# Mutating a minibinder against guanylate kinase

The target was guanylate kinase: MGSDSRGILYVLSGPSGSGKGTVIRHMLQQDADRFAFSVSATTRSPRPGEIDGKDYFFITRQDFENKIASGEMLEYVEYCGNYYGTPRAPVEETLRQGRDMLLEIEVTGGKNVKRLLPEAVLIFIAPPSIKELRERLTGRGTEDSATIERRLEVARSELGEYVNYDYLALNDTVEQCVGRIGAIMQAEKTATTRMRAFMERVIQHV

The starting binder was: MSELDEFLRENFGDDHEEVYRRAMEAVRAGSDEAQERFEDWIRERFPDLGPRARQLLERLMRSEYRAERQ

Backbone model:
């Protein structure tokens, strides 16, 4: 690949109990500089020591909602009366500079990301079975059965979101799941739609 | 074991159970004020916790919040 190739946004998600956080941490430990960081926007006030533009983009609720309406927020959630999300423009600029990005999102956010950035590669991290999912969601075993069944119902709904993703990565072990994601990334780097400039140069010099 | 539970065991040693209890109190309260009080307690009690670890804790708490309310 040439050094002037546009970077790829890799979007990773999966339901509660999929183990996606552990998989992502393991990936980043293997190569800390592999991906550019995405700085999130939030409507909450900065805490002591936080720096605007580094820890978060601290913006008003009105500005955040305006960005949603104009398609400038790739994904977002509301938590405790505040918005958190990924602004589109900094991501676009980073990709334009040729840096790959890794973005972890809530599973329901994949549809909007794909609509706004169709070239993004969306990877759904799935648990290996319903049995393992149930075990991971049972917690300490002190929750009542109504709570556990509610978690399972949420997880079933979240599993259905896989249809909005480009690839499935089974998390049977963290190491195997990371390997599967690495294979997807290697394949995407060589997609013919991404290789057109390279092949045009080869064709011109034959 | 939840992703929050794993994170807390990795980062807070023997304190992980108290941190879990306080984190889930904030999640269940669901208010900015409860979240801020928890974050202030984290900063006072664990001043060496880096900003990336604090952001990851926030993200994991958001995941718990959603699971609790669905």

No binding was measured; all structures and effects described here came from computational prediction.

## S2Y alone (S2→Y)

When S2→Y was modeled, the complex with the target was stabilized. Serine at this position in the binder's first helix had made no lasting contact, whereas tyrosine lay against target G17 and R136. The large ring probably filled space that serine could not reach, outweighing the loss of a salt bridge between binder E68 and target R151. This mutant replaced the starting binder as the reference, the design on which further mutations were made and judged.

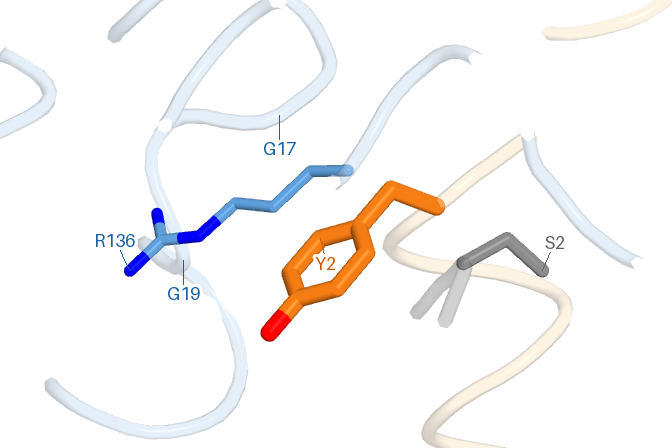
S2→Y beside target G17, G19 and R136, with the old side chain in gray, the new one in orange and target residues in blue. Throughout, dashed lines are the polar contacts of just the one model drawn; the discussion ignores those that don't recur across predictions.

## V27→A + R66→H

V27→A + R66→H left predicted binding basically where it was. In helix 2, alanine rested on target Y79, which valine had only grazed. In helix 4, histidine kept arginine's packing against target V77 and E106, but exchanged the salt bridge with E106 for a hydrogen bond to target T108. The binder also shifted, rearranging the contacts of helix 1, so gains and losses may have cancelled. Neither mutation was kept.

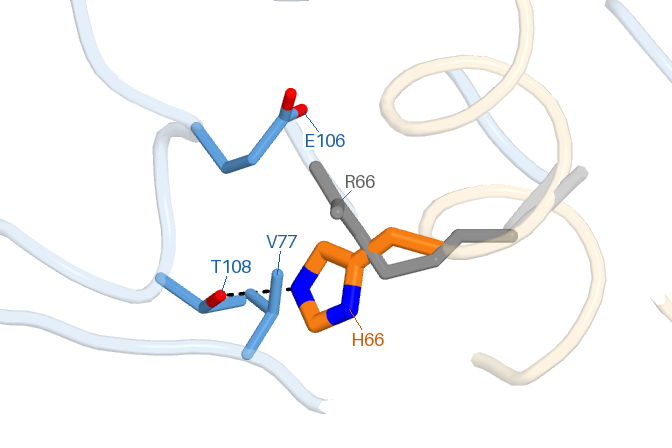
R66→H with target V77, E106 and T108.

## Q35→N + A53→N

The Q35→N + A53→N mutant was predicted to bind more strongly than the reference. In helix 3, the shorter amide of N35 packed against target Y79 and hydrogen-bonded to it, just as glutamine had. Position 53, in helix 4, made no persistent contact before or after.

These local contacts did not explain the gain, and neither mutation could be credited alone. Elsewhere, binder Y2 reached target G19, and binder E64 and E68 formed salt bridges with target R151. Both mutations entered the reference.

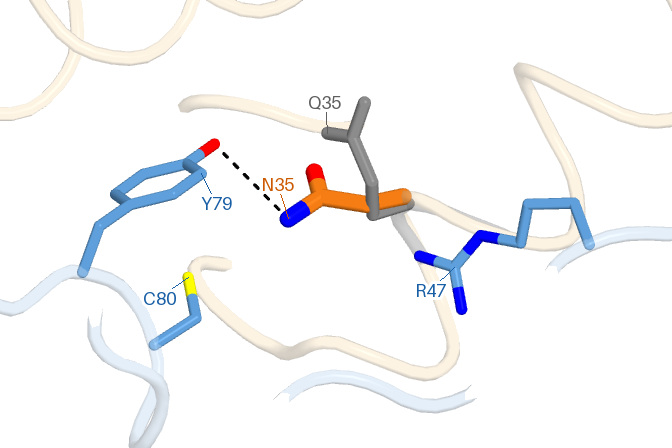
Q35→N with target R47, Y79 and C80.

## N35→Y + R52→F

For N35→Y + R52→F, computed binding was much lower. Tyrosine preserved the hydrogen bond and packing with target Y79. Phenylalanine, in helix 4, kept arginine's contact with target F37 and added target L28. Binder R43 left target P48, but the contacts offered no clear reason for so large a drop. Extra aromatic packing was evidently no guarantee of improvement, and the pair was discarded.

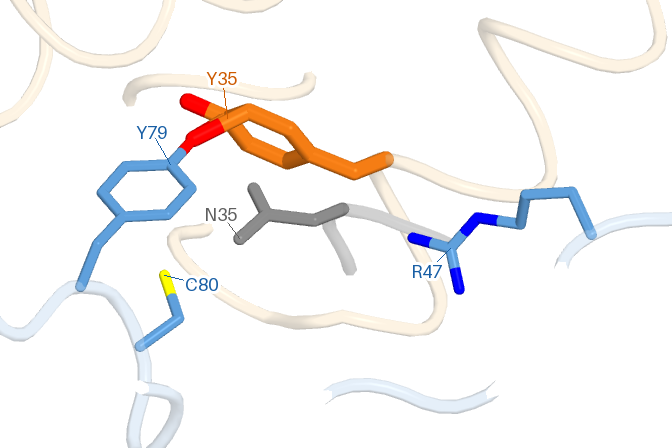
N35→Y with target R47, Y79 and C80.

## E3→K + E36→W

Compared with the reference, the binder carrying E3→K + E36→W showed a large loss of predicted affinity. In helix 1, E3 had hydrogen-bonded to the backbone of target G17, S18 and G19; lysine retained only the packing against target S16. Backbone NH groups in such glycine-rich loops often cradle an anion, a role that a positive lysine cannot fill.

In helix 3, tryptophan lay against target S45 and R47 but gave up glutamate's salt bridge to R47, and binder D32 lost its bridge to that arginine too. Removing either acid could have been costly, and the reference stayed unchanged.

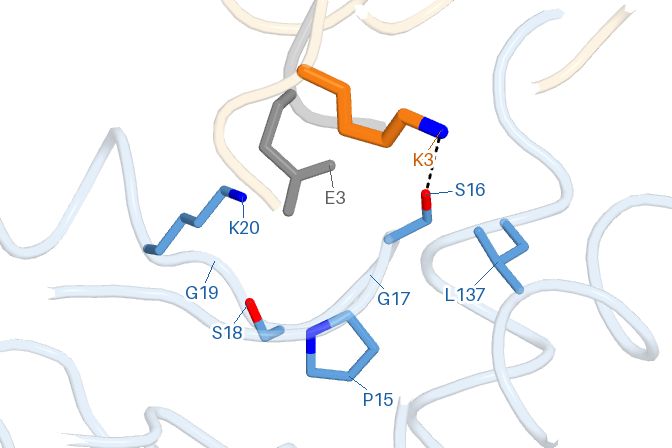
E3→K with the target loop from P15 to K20 and target L137.

## Y20→K + R43→P

The modeled effect of Y20→K + R43→P was sharply reduced engagement of the target. Y20, in helix 2, had packed against target R140 and hydrogen-bonded to target E143, while R43, in helix 3, had touched target P48. Neither replacement held a contact. Lysine may have been unwelcome near an arginine, and proline, which lacks a backbone NH, may have disturbed its helix. Both were dropped.

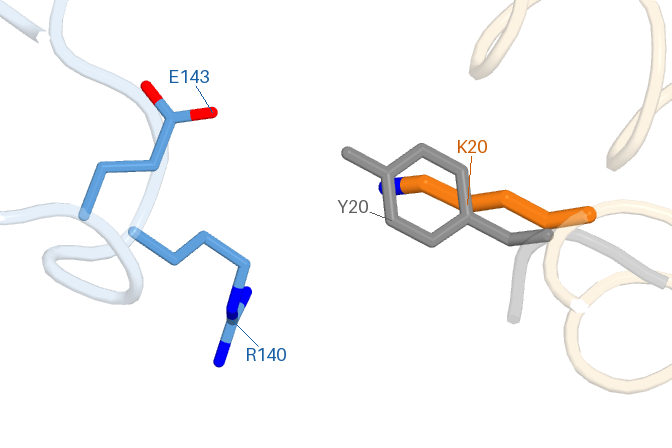
Y20→K with target R140 and E143.

## E64→D

Modeling E64→D destabilized the complex. Glutamate in helix 4 had formed a salt bridge with target R151, whereas aspartate found no stable partner. Because the charge was the same and the side chain one methylene shorter, insufficient reach was the likely cause. The reference kept E64.

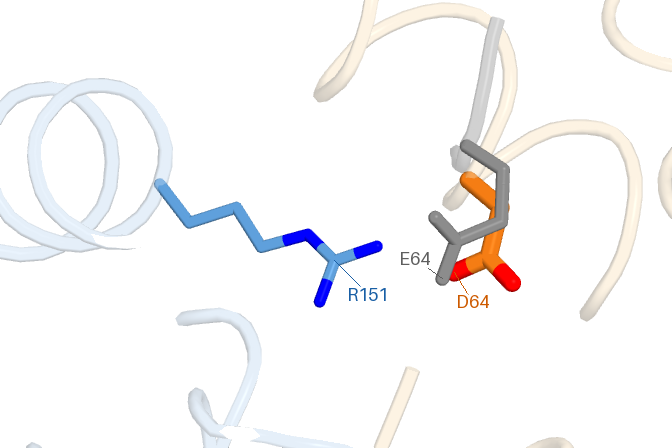
E64→D with target R151.

## E10→Q + E64→R

E10→Q + E64→R pushed predicted binding steeply downward. In helix 1, neutral glutamine only brushed target R25, with which E10 had formed a salt bridge. At binder position 64, arginine put a positive charge beside target R151, turning an attraction into a likely repulsion. This agreed with a preference for glutamate there, although the two mutations' shares of the loss could not be separated. Neither was carried forward.

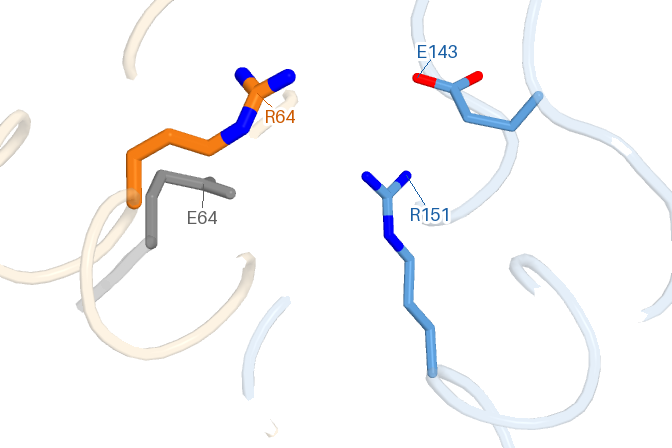
E64→R with target E143 and R151.

## E3→A + D32→E

The E3→A + D32→E mutant was a far weaker binder than the reference in the prediction. Alanine lost all of E3's contacts with the target loop, and neighboring binder Y2 came away from target G17 and G19. In helix 3, E32 preserved aspartate's salt bridge with target R47 and added packing against target R44. The contacts therefore pointed to position 3 as the likelier source of the damage. The mutant was set aside.

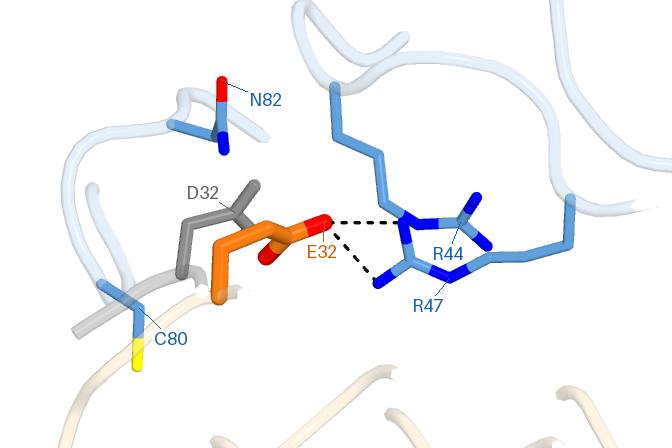
D32→E with target R44, R47, C80 and N82.

## E58→S

With E58→S, predicted binding was lower. In helix 4, glutamate had made a salt bridge with target R44 and a hydrogen bond to target Y56, despite lying near the negative target E50. Serine scarcely reached Y56, and binder E36 also lost its bridge to target R47. The lost polar contacts apparently mattered more than any relief from repulsion, and E58 stayed.

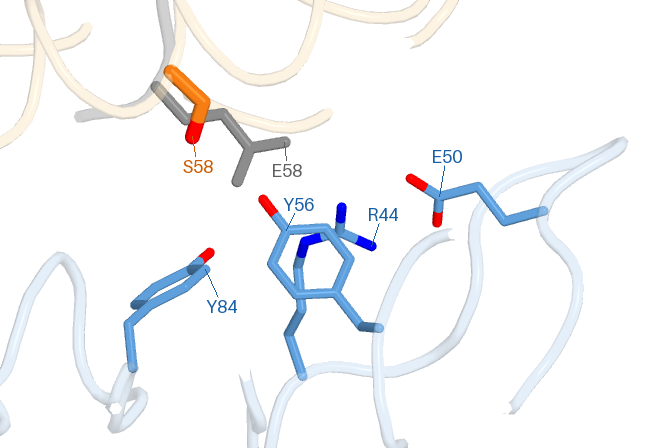
E58→S with target R44, E50, Y56 and Y84.

## D5→E

Relative to the reference, the binder carrying D5→E lost predicted affinity. Both acids, in helix 1, packed against target R140 and formed a salt bridge with it, so the direct contacts did not account for the result. Binder H16 did lose a hydrogen bond to R140, hinting that the longer side chain altered the arrangement around that arginine. D5 was retained.

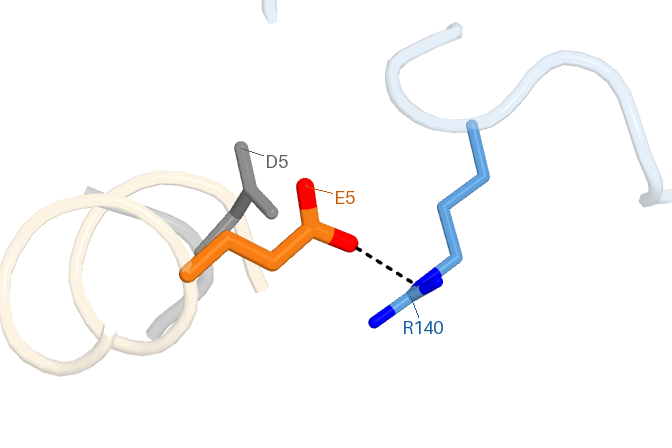
D5→E with target R140.

## M1→W + E3→P

The computed effect of M1→W + E3→P was a large reduction in binding. The binder's N-terminal methionine had nestled against target L137 and R151, but tryptophan merely skimmed target R136. Proline made only glancing contact with target G17 and had no side-chain acceptor to replace E3's hydrogen bonds. Both changes plausibly loosened this end of the binder, and neither was adopted.

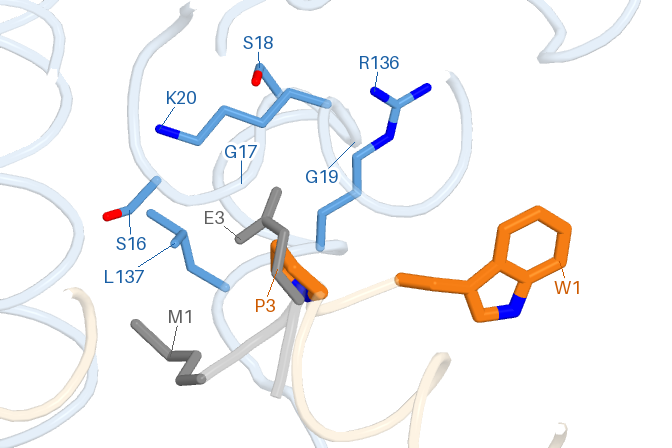
M1→W + E3→P with target S16 to K20, R136 and L137.

## E3→G

When E3→G was modeled, the complex was greatly destabilized. Glycine made no sustained contact with the target loop, binder M1 left target R151, and binder E6 lost its hydrogen bond to target T22. Unlike the earlier paired mutations, this one isolated position 3: removing its side chain was enough for a large predicted loss. The missing carboxylate was the likely common cause, although glycine may also have frayed the helix. The reference stood.

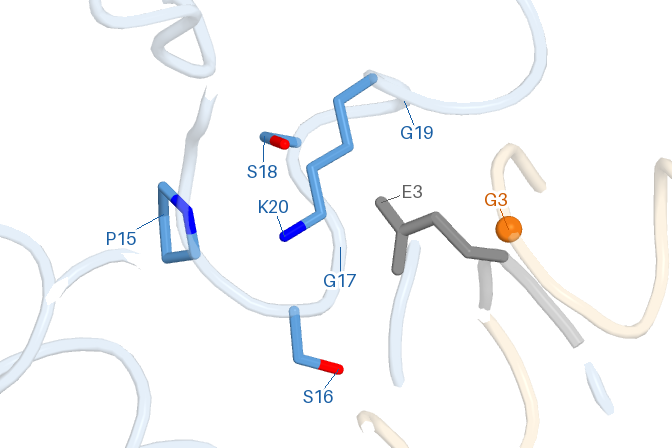
E3→G with target residues P15 to K20.

## E10→F + Y65→E

E10→F + Y65→E drove expected binding far down. Phenylalanine packed against target R25 but could not reproduce the salt bridge. In helix 4, glutamate still touched target Y79, though it placed a charge where an aromatic ring had been. Binder E36 also lost its bridge to target R47. Either substitution might have suited its partner poorly, and both were discarded.

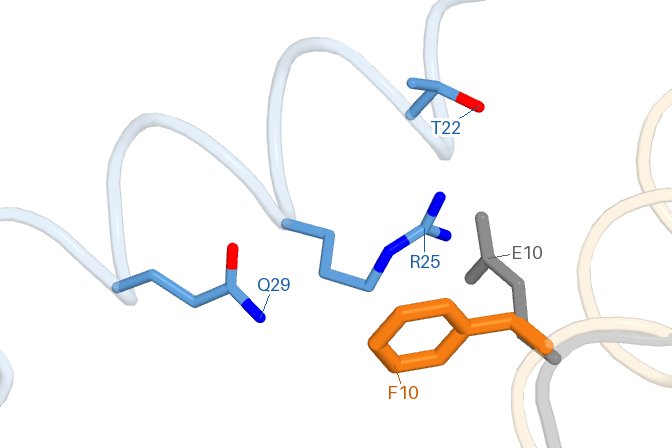
E10→F with target T22, R25 and Q29.

## E3→D + R62→Y

The E3→D + R62→Y mutant was predicted to be a stronger binder than the reference. Aspartate kept the hydrogen bonds to the backbone of target G17, S18 and G19, while its packing moved from S16 to G17. Of the replacements tried at position 3, it alone preserved the carboxylate. In helix 4, tyrosine maintained arginine's contacts with target Y79 and Y84 and added target V77, probably a good match for this aromatic and nonpolar patch.

Elsewhere, binder F7, E10 and D32 gained contacts with target R25, H26 and C80, respectively. Binder R43 left target P48, as it had in many weaker mutants, suggesting that this contact was dispensable. Both mutations were kept, with their separate contributions unresolved.

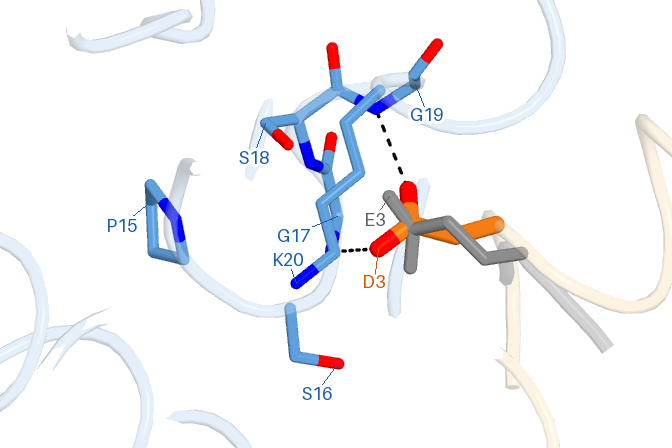
E3→D with target residues P15 to K20.

## S2→Y + E3→D + Q35→N + A53→N + R62→Y

The best design overall combined these mutations. It was predicted to bind far better than the starting binder, and its interface was modeled with confidence.

Its sequence was: MYDLDEFLRENFGDDHEEVYRRAMEAVRAGSDEANERFEDWIRERFPDLGPRNRQLLERLMYSEYRAERQ

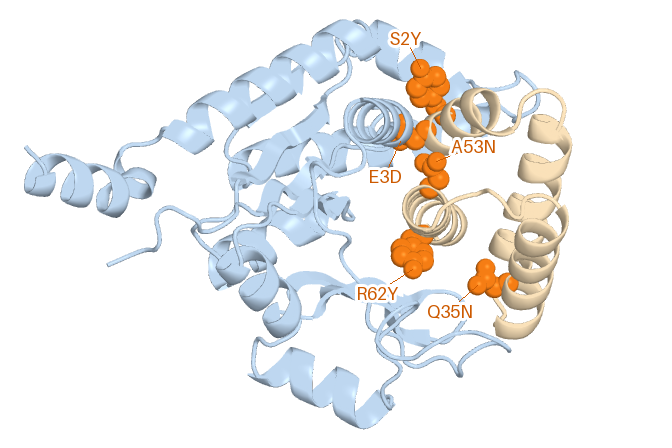
The whole final complex, with the target in pale blue, the binder in pale orange and side chains that differ from the start as orange spheres.

## What the target asked of a binder

At the target's G17 to G19 loop, the predictions favored a carboxylate at binder position 3 to accept backbone hydrogen bonds, with tyrosine packed alongside at position 2. Around target Y79, they favored a design with aromatic rings at binder positions 62 and 65 and a small amide at 35, although that evidence came from paired mutations.

The predictions also favored acids of suitable length facing the target's arginines: aspartate at binder position 5 for R140, and glutamate at 64 for R151. Glutamate was preferred to serine at 58, near target R44 and Y56. The best design also retained binder D32, E36 and E39 around target R47, along with binder M1, E10 and Y20.

The clearest changes to avoid, by these predictions, were removing the acid at position 3 or 58, lengthening it at 5 and shortening it at 64. Charge reversals, prolines in helices and bulky aromatics at positions 1, 10, 35, 36 and 52 also appeared only in mutants predicted to be much weaker, though none was tested alone.